# Reading a nanobody interface with an Xre-like antitoxin domain

The starting design is a nanobody of 119 residues that sits against a largely helical face of its target, an antitoxin Xre-like helix-turn-helix domain-containing protein from Gammaproteobacteria. All structures and effects on binding here are computed predictions, with nothing measured.

Target sequence: MQALAQLDPKTVLSKALLNAGKDLGLTQAEVGAVIGRNRTRLRDGIDPASKEGELALLLIRLHRSLFALTGGQGPDMKHFMATPNHLSLGVPKEQIGSVQGLVKMVNLLDGLRGKI

Starting nanobody: QVQLQESGGGLVQAGGSLRLSCAASGYIDSIIRMAWYRQAPGKEREFVAAIDYTGETNYADSVKGRFTISRDNAKNTVYLQMNSLKPEDTAVYYCAASQIVGLTLLLYWGQGTQVTVSS

A model of the two together, with the target as the first chain:
């Protein structure tokens, strides 16, 4: 009963992760692959301090940065994720399937926002 | 740190309406979700409604169709429009916010505002 669990960090994180995946055009299986969890367990709450939680926080950061860069335009976010990218040297939705690819993508998008 | 200031509570007749406000201040960058919860005497605090930074909303079944959450980005304020109020809606209403800073999830609560619905 996640709605009755007060402001529970595990519930907040799982909800935010699912919303991020949806906006980015990822299937729940793809979101599960990013964090190392079966898609059927994505709603079970995710401990923010766990390895799964750290990966979920990174994907949510990616989503926030891309949301800011695209002005919140859902089709633009989905297009970015599905299209080969000259800066990342690959297709973002495929690249985030590894920890190294996810971290690099977060750093790339955060850098574009701050013009590092 | 984030500070949350609720307002708009009060006494209203059954069938009436109220609008609650929650103004966020301080370091509000990277707030990802704001929500309303409520707690009636002798009961556990329960979820009412939420809005995330993309504008997507979520509601408890008990309030769907009667309550509407919305956001004014210019004022960093979230509203809860409560229509068709019932005595069962009597509670202290709390604003909550979720923030991600680095790899840390931070949670904040407001002080609460009393809503009393008379029959």
């Amino acid at each position: 009963m996640q709605a009755l669990a007060q402001l529970d960090p595990k519930t907040v994180l799982s909800k935010a992760l699912l919303n991020a995946g949806k906006d980015l055009g990822l299937t729940q299986a793809e979101v599960g692959a990013v964090i190392g969890r079966n898609r059927t367990r994505l709603r079970d709450g995710i401990d923010p301090a766990s390895k799964e939680g750290e990966l979920a926080l990174l994907l949510i950061r990616l989503h926030r940065s891309l949301f800011a860069l695209t002005g919140g335009q859902g089709p633009d976010m989905k297009h970015f994720m599905a299209t080969p990218n000259h800066l990342s040297l690959g297709v973002p939705k495929e690249q985030i399937g590894s920890v190294q690819g996810l971290v690099k993508m977060v750093n790339l998008l955060d850098g574009l926002r701050g013009k590092i | 740190q984030v500070q949350l200031q609720e307002s708009g509570g009060g006494l209203v007749q059954a069938g009436g309406s109220l609008r609650l406000s929650c103004a966020a201040s301080g370091y509000i960058d990277s707030i990802i979700r704001m929500a309303w919860y409520r707690q009636a005497p002798g009961k556990e605090r329960e979820f009412v409604a939420a809005i995330d930074y993309t504008g997507e909303t979520n509601y408890a079944d008990s309030v769907k169709g009667r309550f509407t959450i919305s956001r004014d980005n210019a004022k960093n304020t979230v509203y809860l429009q409560m229509n068709s109020l019932k005595p069962e809606d009597t509670a202290v209403y709390y604003c909550a916010a979720s923030q991600i800073v680095g790899l840390t999830l931070l949670l904040y609560w407001g002080q609460g505002t009393q809503v009393t619905v008379s029959s």

Residues are numbered sequentially along each chain, without an antibody numbering scheme. The binder's CDR3 lays hydrophobic side chains over target Pro9, Val12, Pro48, Leu57, Leu58 and Ile60. CDR2 meets target Asn19, Lys22, His63, Arg64 and Phe67, CDR1 forms a salt bridge to Arg64, and the framework holds Gln6 and Leu7. Each round is built on, and compared with, the best design so far, called the reference.

## The CDR3 leucines and CDR1

Binder Leu105, in CDR3, rests against target Pro9, Val12 and Pro48. What happens when Leu105Val shortens it? Predicted affinity falls sharply, and leucine stays. The variant cannot be placed on the target with confidence, so we can only infer that valine, shorter and branched closer to the backbone, fails to span this nonpolar patch.

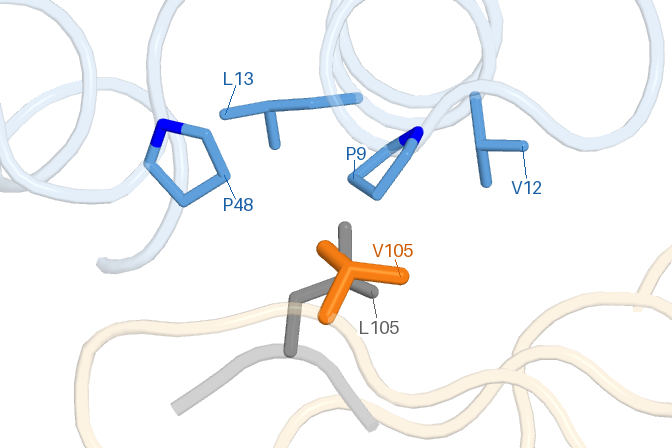
Leu105Val is shown with the old side chain in gray, the new one in orange, and target Pro9, Val12, Leu13 and Pro48 in blue. Dashes in these pictures mark polar contacts in a single prediction; only those that persist from model to model count as bonds in the text.

In CDR1, binder Ser30 only grazes target Arg64. Does removing its side chain with Ser30Gly matter? Predicted binding is greatly improved, and this variant becomes the reference. Glycine grazes Arg64 just as lightly. Elsewhere, binder Arg45 reaches target Ala5, while binder Tyr53 leaves target Phe67 and binder Glu56 loses its salt bridge to target Lys22. These contacts do not explain the gain; glycine may let the loop adopt a more comfortable backbone shape.

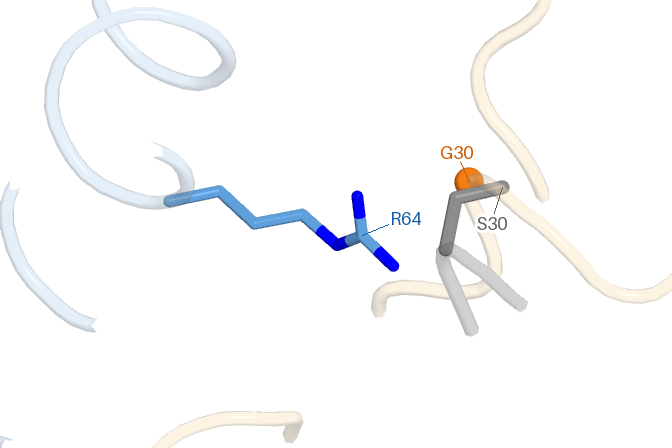
Ser30Gly is shown beside target Arg64.

Binder Leu103, in CDR3, now lies against target Glu54 and Leu58. How does a negative charge fare here, with Leu103Glu? The substitution is predicted to be harmful and is set aside. Glutamate keeps both neighbours, but probably suits neither, since it brings like charge toward Glu54 and offers Leu58 less nonpolar surface.

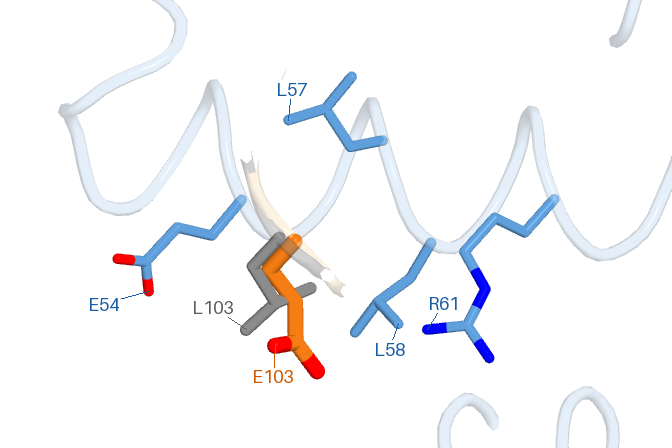
Leu103Glu is shown with target Glu54, Leu57, Leu58 and Arg61.

Binder Asp29, in CDR1, forms salt bridges with target Arg64 and Lys115. What does an aromatic ring do in its place, with Asp29Tyr? Predicted binding is much reduced, so aspartate remains. Tyrosine finds no lasting partner, and the nanobody shifts, separating binder Arg33 from target Val12 and binder Leu103 from target Glu54. The negative charge probably anchors the loop to this basic patch.

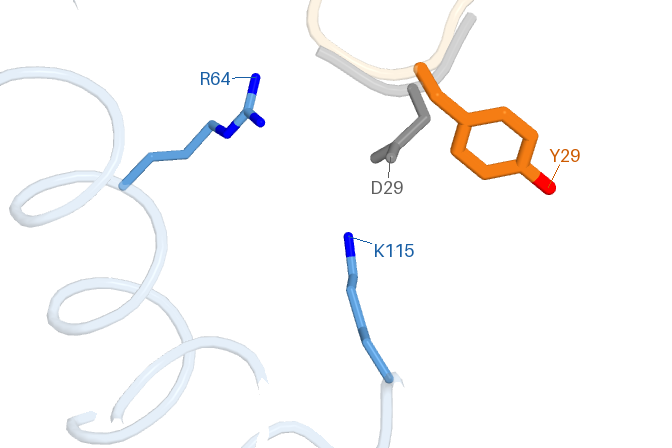
Asp29Tyr is shown with target Arg64 and Lys115.

Next door, binder Gly30 makes only glancing contact with target Arg64. What if Gly30Tyr puts a large side chain there? Predicted affinity falls steeply, and glycine is retained. No reliable pose emerges. With glycine ahead of both serine and tyrosine, the position seems either short of room or dependent on a backbone shape that side chains disfavor.

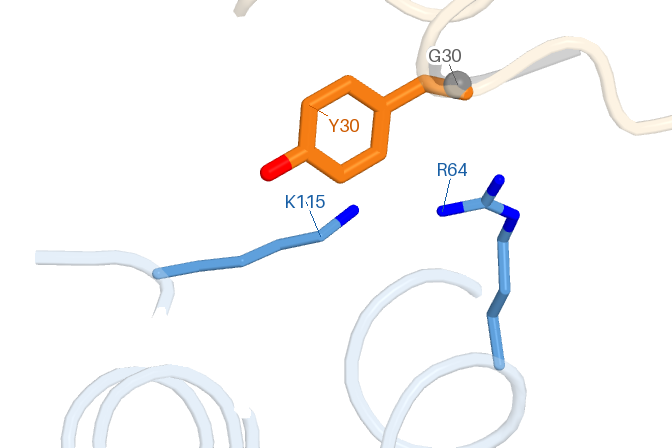
Gly30Tyr is laid onto the reference pose, near target Arg64 and Lys115.

Return to binder Leu103 and its target neighbours, Glu54 and Leu58. What should we expect from the small, uncharged side chain of Leu103Ser? Predicted binding is reduced, leaving the reference as it is. Serine still touches both residues. Since it loses to leucine as glutamate does, charge repulsion cannot be the whole explanation, and lost hydrophobic surface is the likelier common cause.

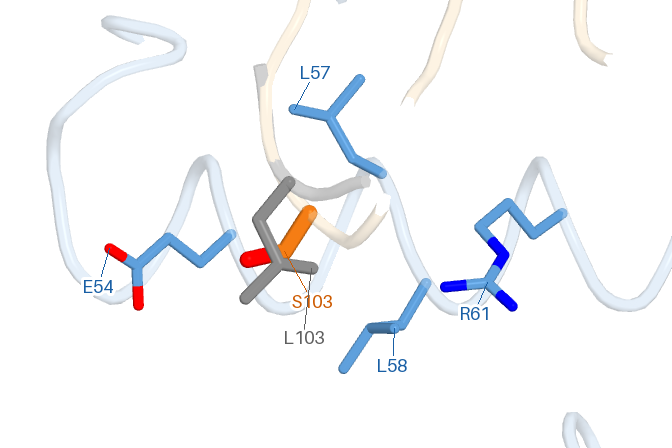
Leu103Ser is shown among target Glu54, Leu57, Leu58 and Arg61.

## CDR2 and its neighbouring loops

Binder Asn58, in CDR2, has no persistent contact with the target. Does lengthening it by one carbon, with Asn58Gln, make a difference? Predicted affinity rises, and Gln58 joins Gly30 in the reference. The glutamine just brushes target Lys15. Its extra reach may bring the amide toward that charged group, though so faint a contact is a thin explanation.

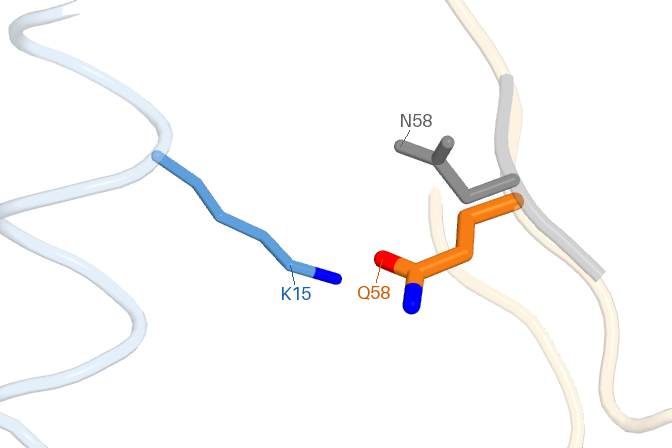
Asn58Gln is shown beside target Lys15.

In the same loop, binder Asp52 only skims target Asn19. What follows when Asp52Asn keeps the shape and removes the charge? The substitution is predicted to be very harmful and is dropped. There is no dependable pose to inspect, and the original contact does not account for the effect. The carboxylate might help organize the loop itself.

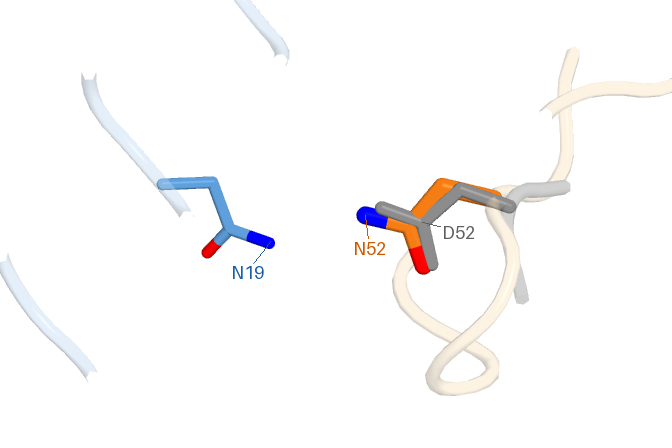
Asp52Asn is laid onto the reference pose, next to target Asn19.

Binder Gly30 sits at the edge of target Arg64, while in CDR3 Ile100 presses on target Leu57, Ile60 and Arg61, and Leu103 on target Glu54 and Leu58. How do Gly30Gln, Ile100Trp and Leu103Arg fare together? Predicted binding is greatly reduced, and none is kept. The complex cannot be modelled with confidence. Losing glycine, adding a bulky ring or putting a charge in place of leucine could each be responsible, and this round cannot separate them.

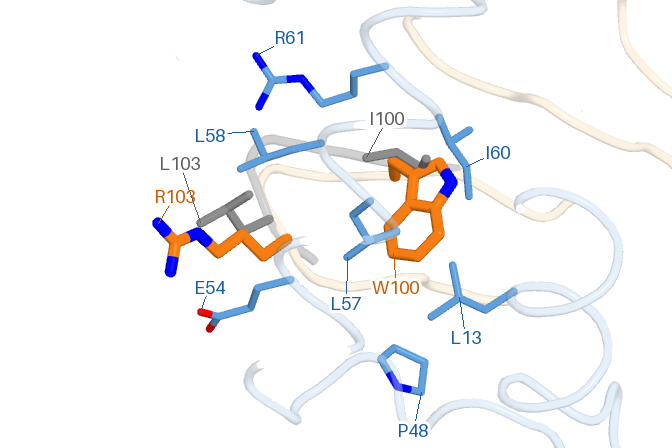
Leu103Arg and Ile100Trp are laid onto the reference pose, with target residues including Glu54, Leu57, Leu58, Ile60 and Arg61.

Binder Ser98, in CDR3, scarcely reaches target Val12. What comes of giving it a ring, with Ser98Phe? This is predicted to be helpful, and Phe98 is carried forward. The ring settles against Val12, and binder Arg33 and Tyr37 gain hydrogen bonds to target Gln6. In exchange, binder Leu105 and Leu107 let go of target Pro9, and Leu107 also leaves target Leu7. Covering the nonpolar valine, together with the new hydrogen bonds, plausibly outweighs those losses.

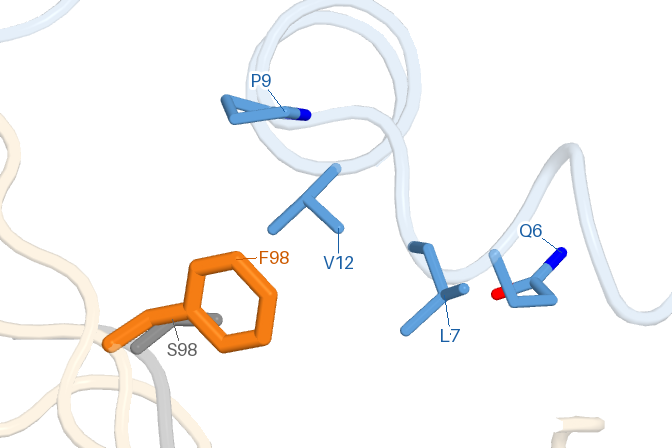
Ser98Phe is shown with target Gln6, Leu7, Pro9 and Val12.

Back in CDR2, binder Glu56 now makes a salt bridge with target Lys15 and a hydrogen bond with target Asn19. What does the nonpolar Glu56Ile do? Predicted binding is essentially unchanged, and the reference keeps glutamate. Isoleucine gives up both interactions and merely brushes Asn19. Polar contacts must compete with water, which may be why these contribute little overall.

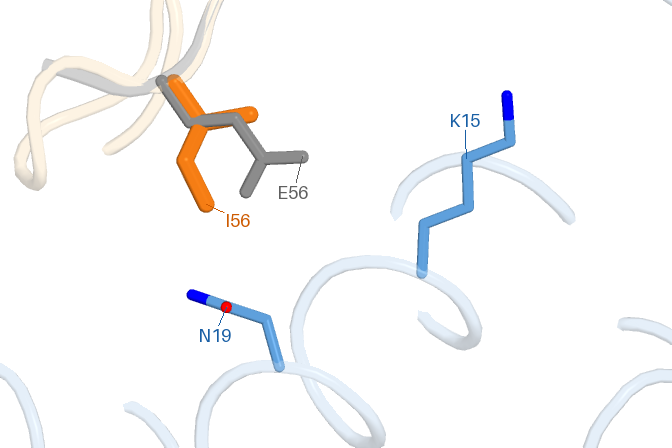
Glu56Ile is shown with target Lys15 and Asn19.

Binder Ile100 nestles against target Leu57, Ile60 and Arg61, all on a helix. What does Ile100Trp do alone? Predicted affinity falls a long way, so isoleucine stays. No trustworthy pose is found, and tryptophan is probably too large for the space. This substitution could have been enough to sink the earlier triple variant, although that does not clear the other two.

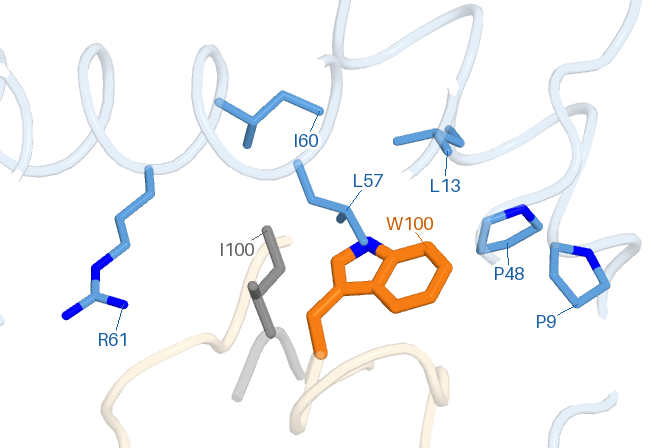
Ile100Trp is shown with target Pro9, Leu13, Pro48, Leu57, Ile60 and Arg61.

## The helical face around target Ile60 and His63

Binder Arg33, in CDR1, hydrogen bonds to target Gln6 and leans on Val12. In CDR2, Tyr53 lies against target Ile60, His63 and Arg64, with a hydrogen bond to His63, and Thr54 touches target Phe67. What happens when Arg33Leu, Tyr53Phe and Thr54Val make all three nonpolar? Predicted binding is improved, and all three enter the reference.

The nanobody shifts its seat. Its Leu33 covers target Leu7 and Val12, its Phe53 lies among target Ala16, Asn19, Ala20, His63 and Arg64, and its Val54 meets target Asn19. Framework Phe47 gains a backbone-to-backbone hydrogen bond with target Ala5, while binder Asp29 loses its salt bridge to target Arg64. Better nonpolar packing is a reasonable inference, but this round credits no single substitution.

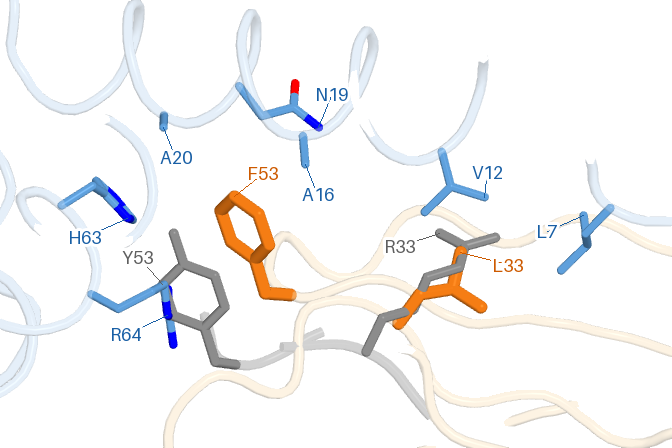
Tyr53Phe and Arg33Leu are shown with target Leu7, Val12, Ala16, Asn19, Ala20, His63 and Arg64.

Binder Phe53 now spans from target Ala16, Asn19 and Ala20 across to His63 and Arg64. What if Phe53Tyr restores only the hydroxyl? Predicted affinity falls, and phenylalanine remains. Tyrosine regains the hydrogen bond to target His63 and contact with Ile60, but leaves the alanines, and the backbone bond between binder Phe47 and target Ala5 disappears. The hydroxyl seems to draw the ring out of a better, nonpolar seat, so Tyr53Phe earns some credit for the preceding gain.

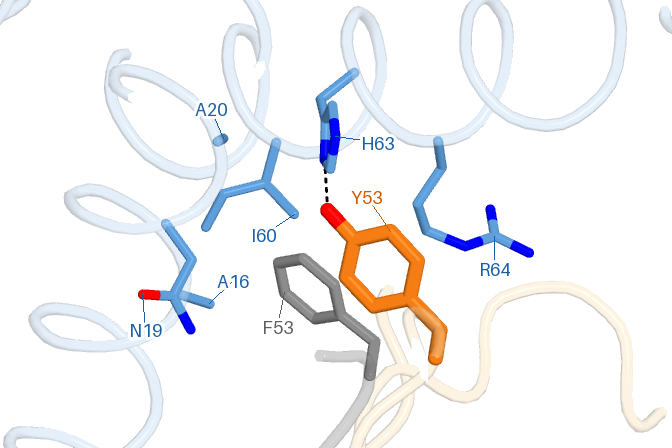
Phe53Tyr is shown with target Ala16, Asn19, Ala20, Ile60, His63 and Arg64.

Stay with binder Phe53, between the target's alanines and its His63 and Arg64. How does a flexible chain compare with the ring, in Phe53Met? The substitution is predicted to be harmless but brings no clear gain, so the reference stands. Methionine reaches the same target residues apart from Asn19. The site appears to favor a sizeable nonpolar side chain, whether aromatic or not.

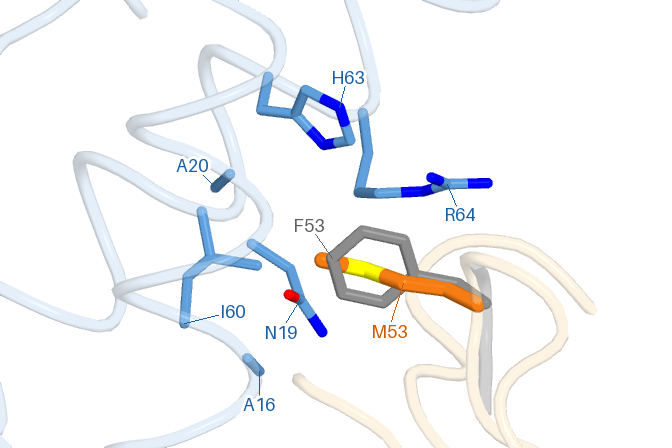
Phe53Met is shown among target Ala16, Asn19, Ala20, Ile60, His63 and Arg64.

Binder Ile100 still rests on target Leu57, Ile60 and Arg61. What about a polar residue of similar size, with Ile100Asn? Predicted binding is reduced, and isoleucine is kept. Asparagine stays against Leu57 and Arg61 and adds a hydrogen bond to the Leu57 backbone, but loses Ile60; binder Phe53 also slips off target Ala20. The new bond probably fails to repay the lost packing and the cost of stripping water from an amide. Taken with tryptophan, this suggests that both size and nonpolar character matter here.

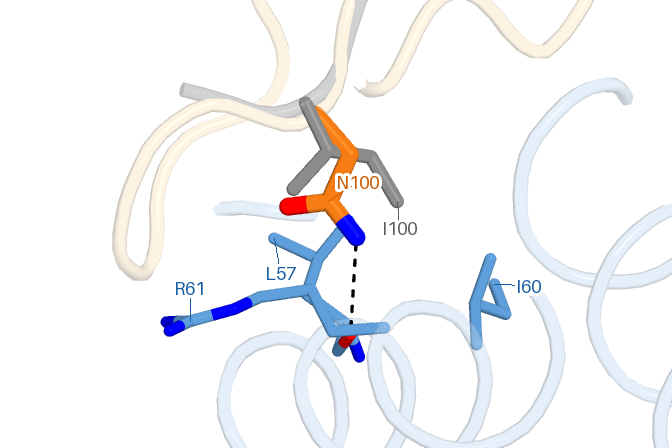
Ile100Asn is shown with target Leu57, Ile60 and Arg61.

## The interface as a whole

The best design of the series carries Ser30Gly, Arg33Leu, Tyr53Phe, Thr54Val, Asn58Gln and Ser98Phe. Its predicted binding is greatly improved over the start, and its interface is modelled with confidence.

Its sequence: QVQLQESGGGLVQAGGSLRLSCAASGYIDGIILMAWYRQAPGKEREFVAAIDFVGETQYADSVKGRFTISRDNAKNTVYLQMNSLKPEDTAVYYCAAFQIVGLTLLLYWGQGTQVTVSS

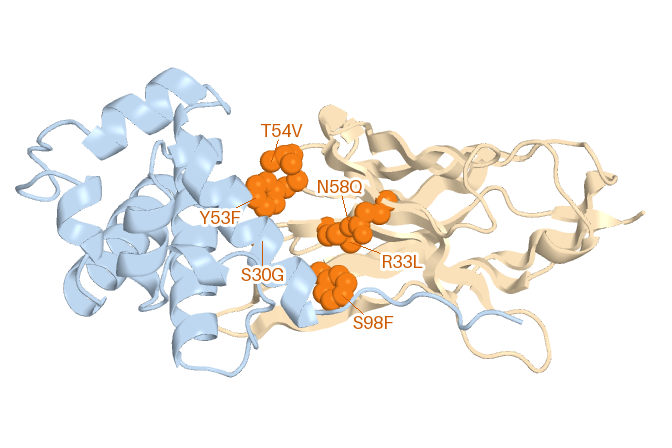
The whole final complex is shown with the target in pale blue, the binder in pale orange and the side chains that differ from the start as orange spheres.

So what does this target want from a binder? The predictions favor well-fitted nonpolar side chains along its helices. That means phenylalanine or methionine at binder position 53, against target Ala16, Ala20, His63 and Arg64; isoleucine at 100, against target Leu57, Ile60 and Arg61; and leucines at 103 and 105, against target Leu58 and Pro48 respectively. Near the target's N-terminus, binder Phe98 covers Leu7, Pro9 and Val12, while the framework hydrogen bonds to Ala5 and Gln6. Binder Leu33 and Val54 belong to the best design, though neither is tested alone.

Around this core, the predictions favor aspartate at binder position 29, which ends up paired with target Arg113 and Lys115. They also favor glycine at 30, aspartate at 52 and glutamine at 58, despite little direct contact, while position 56 accepts either glutamate or isoleucine. They argue against bulk at 30 or 100, a shorter side chain at 105, loss of the negative charge at 29 or 52, and polar groups at 53, 100 or 103, even where such a group adds a hydrogen bond.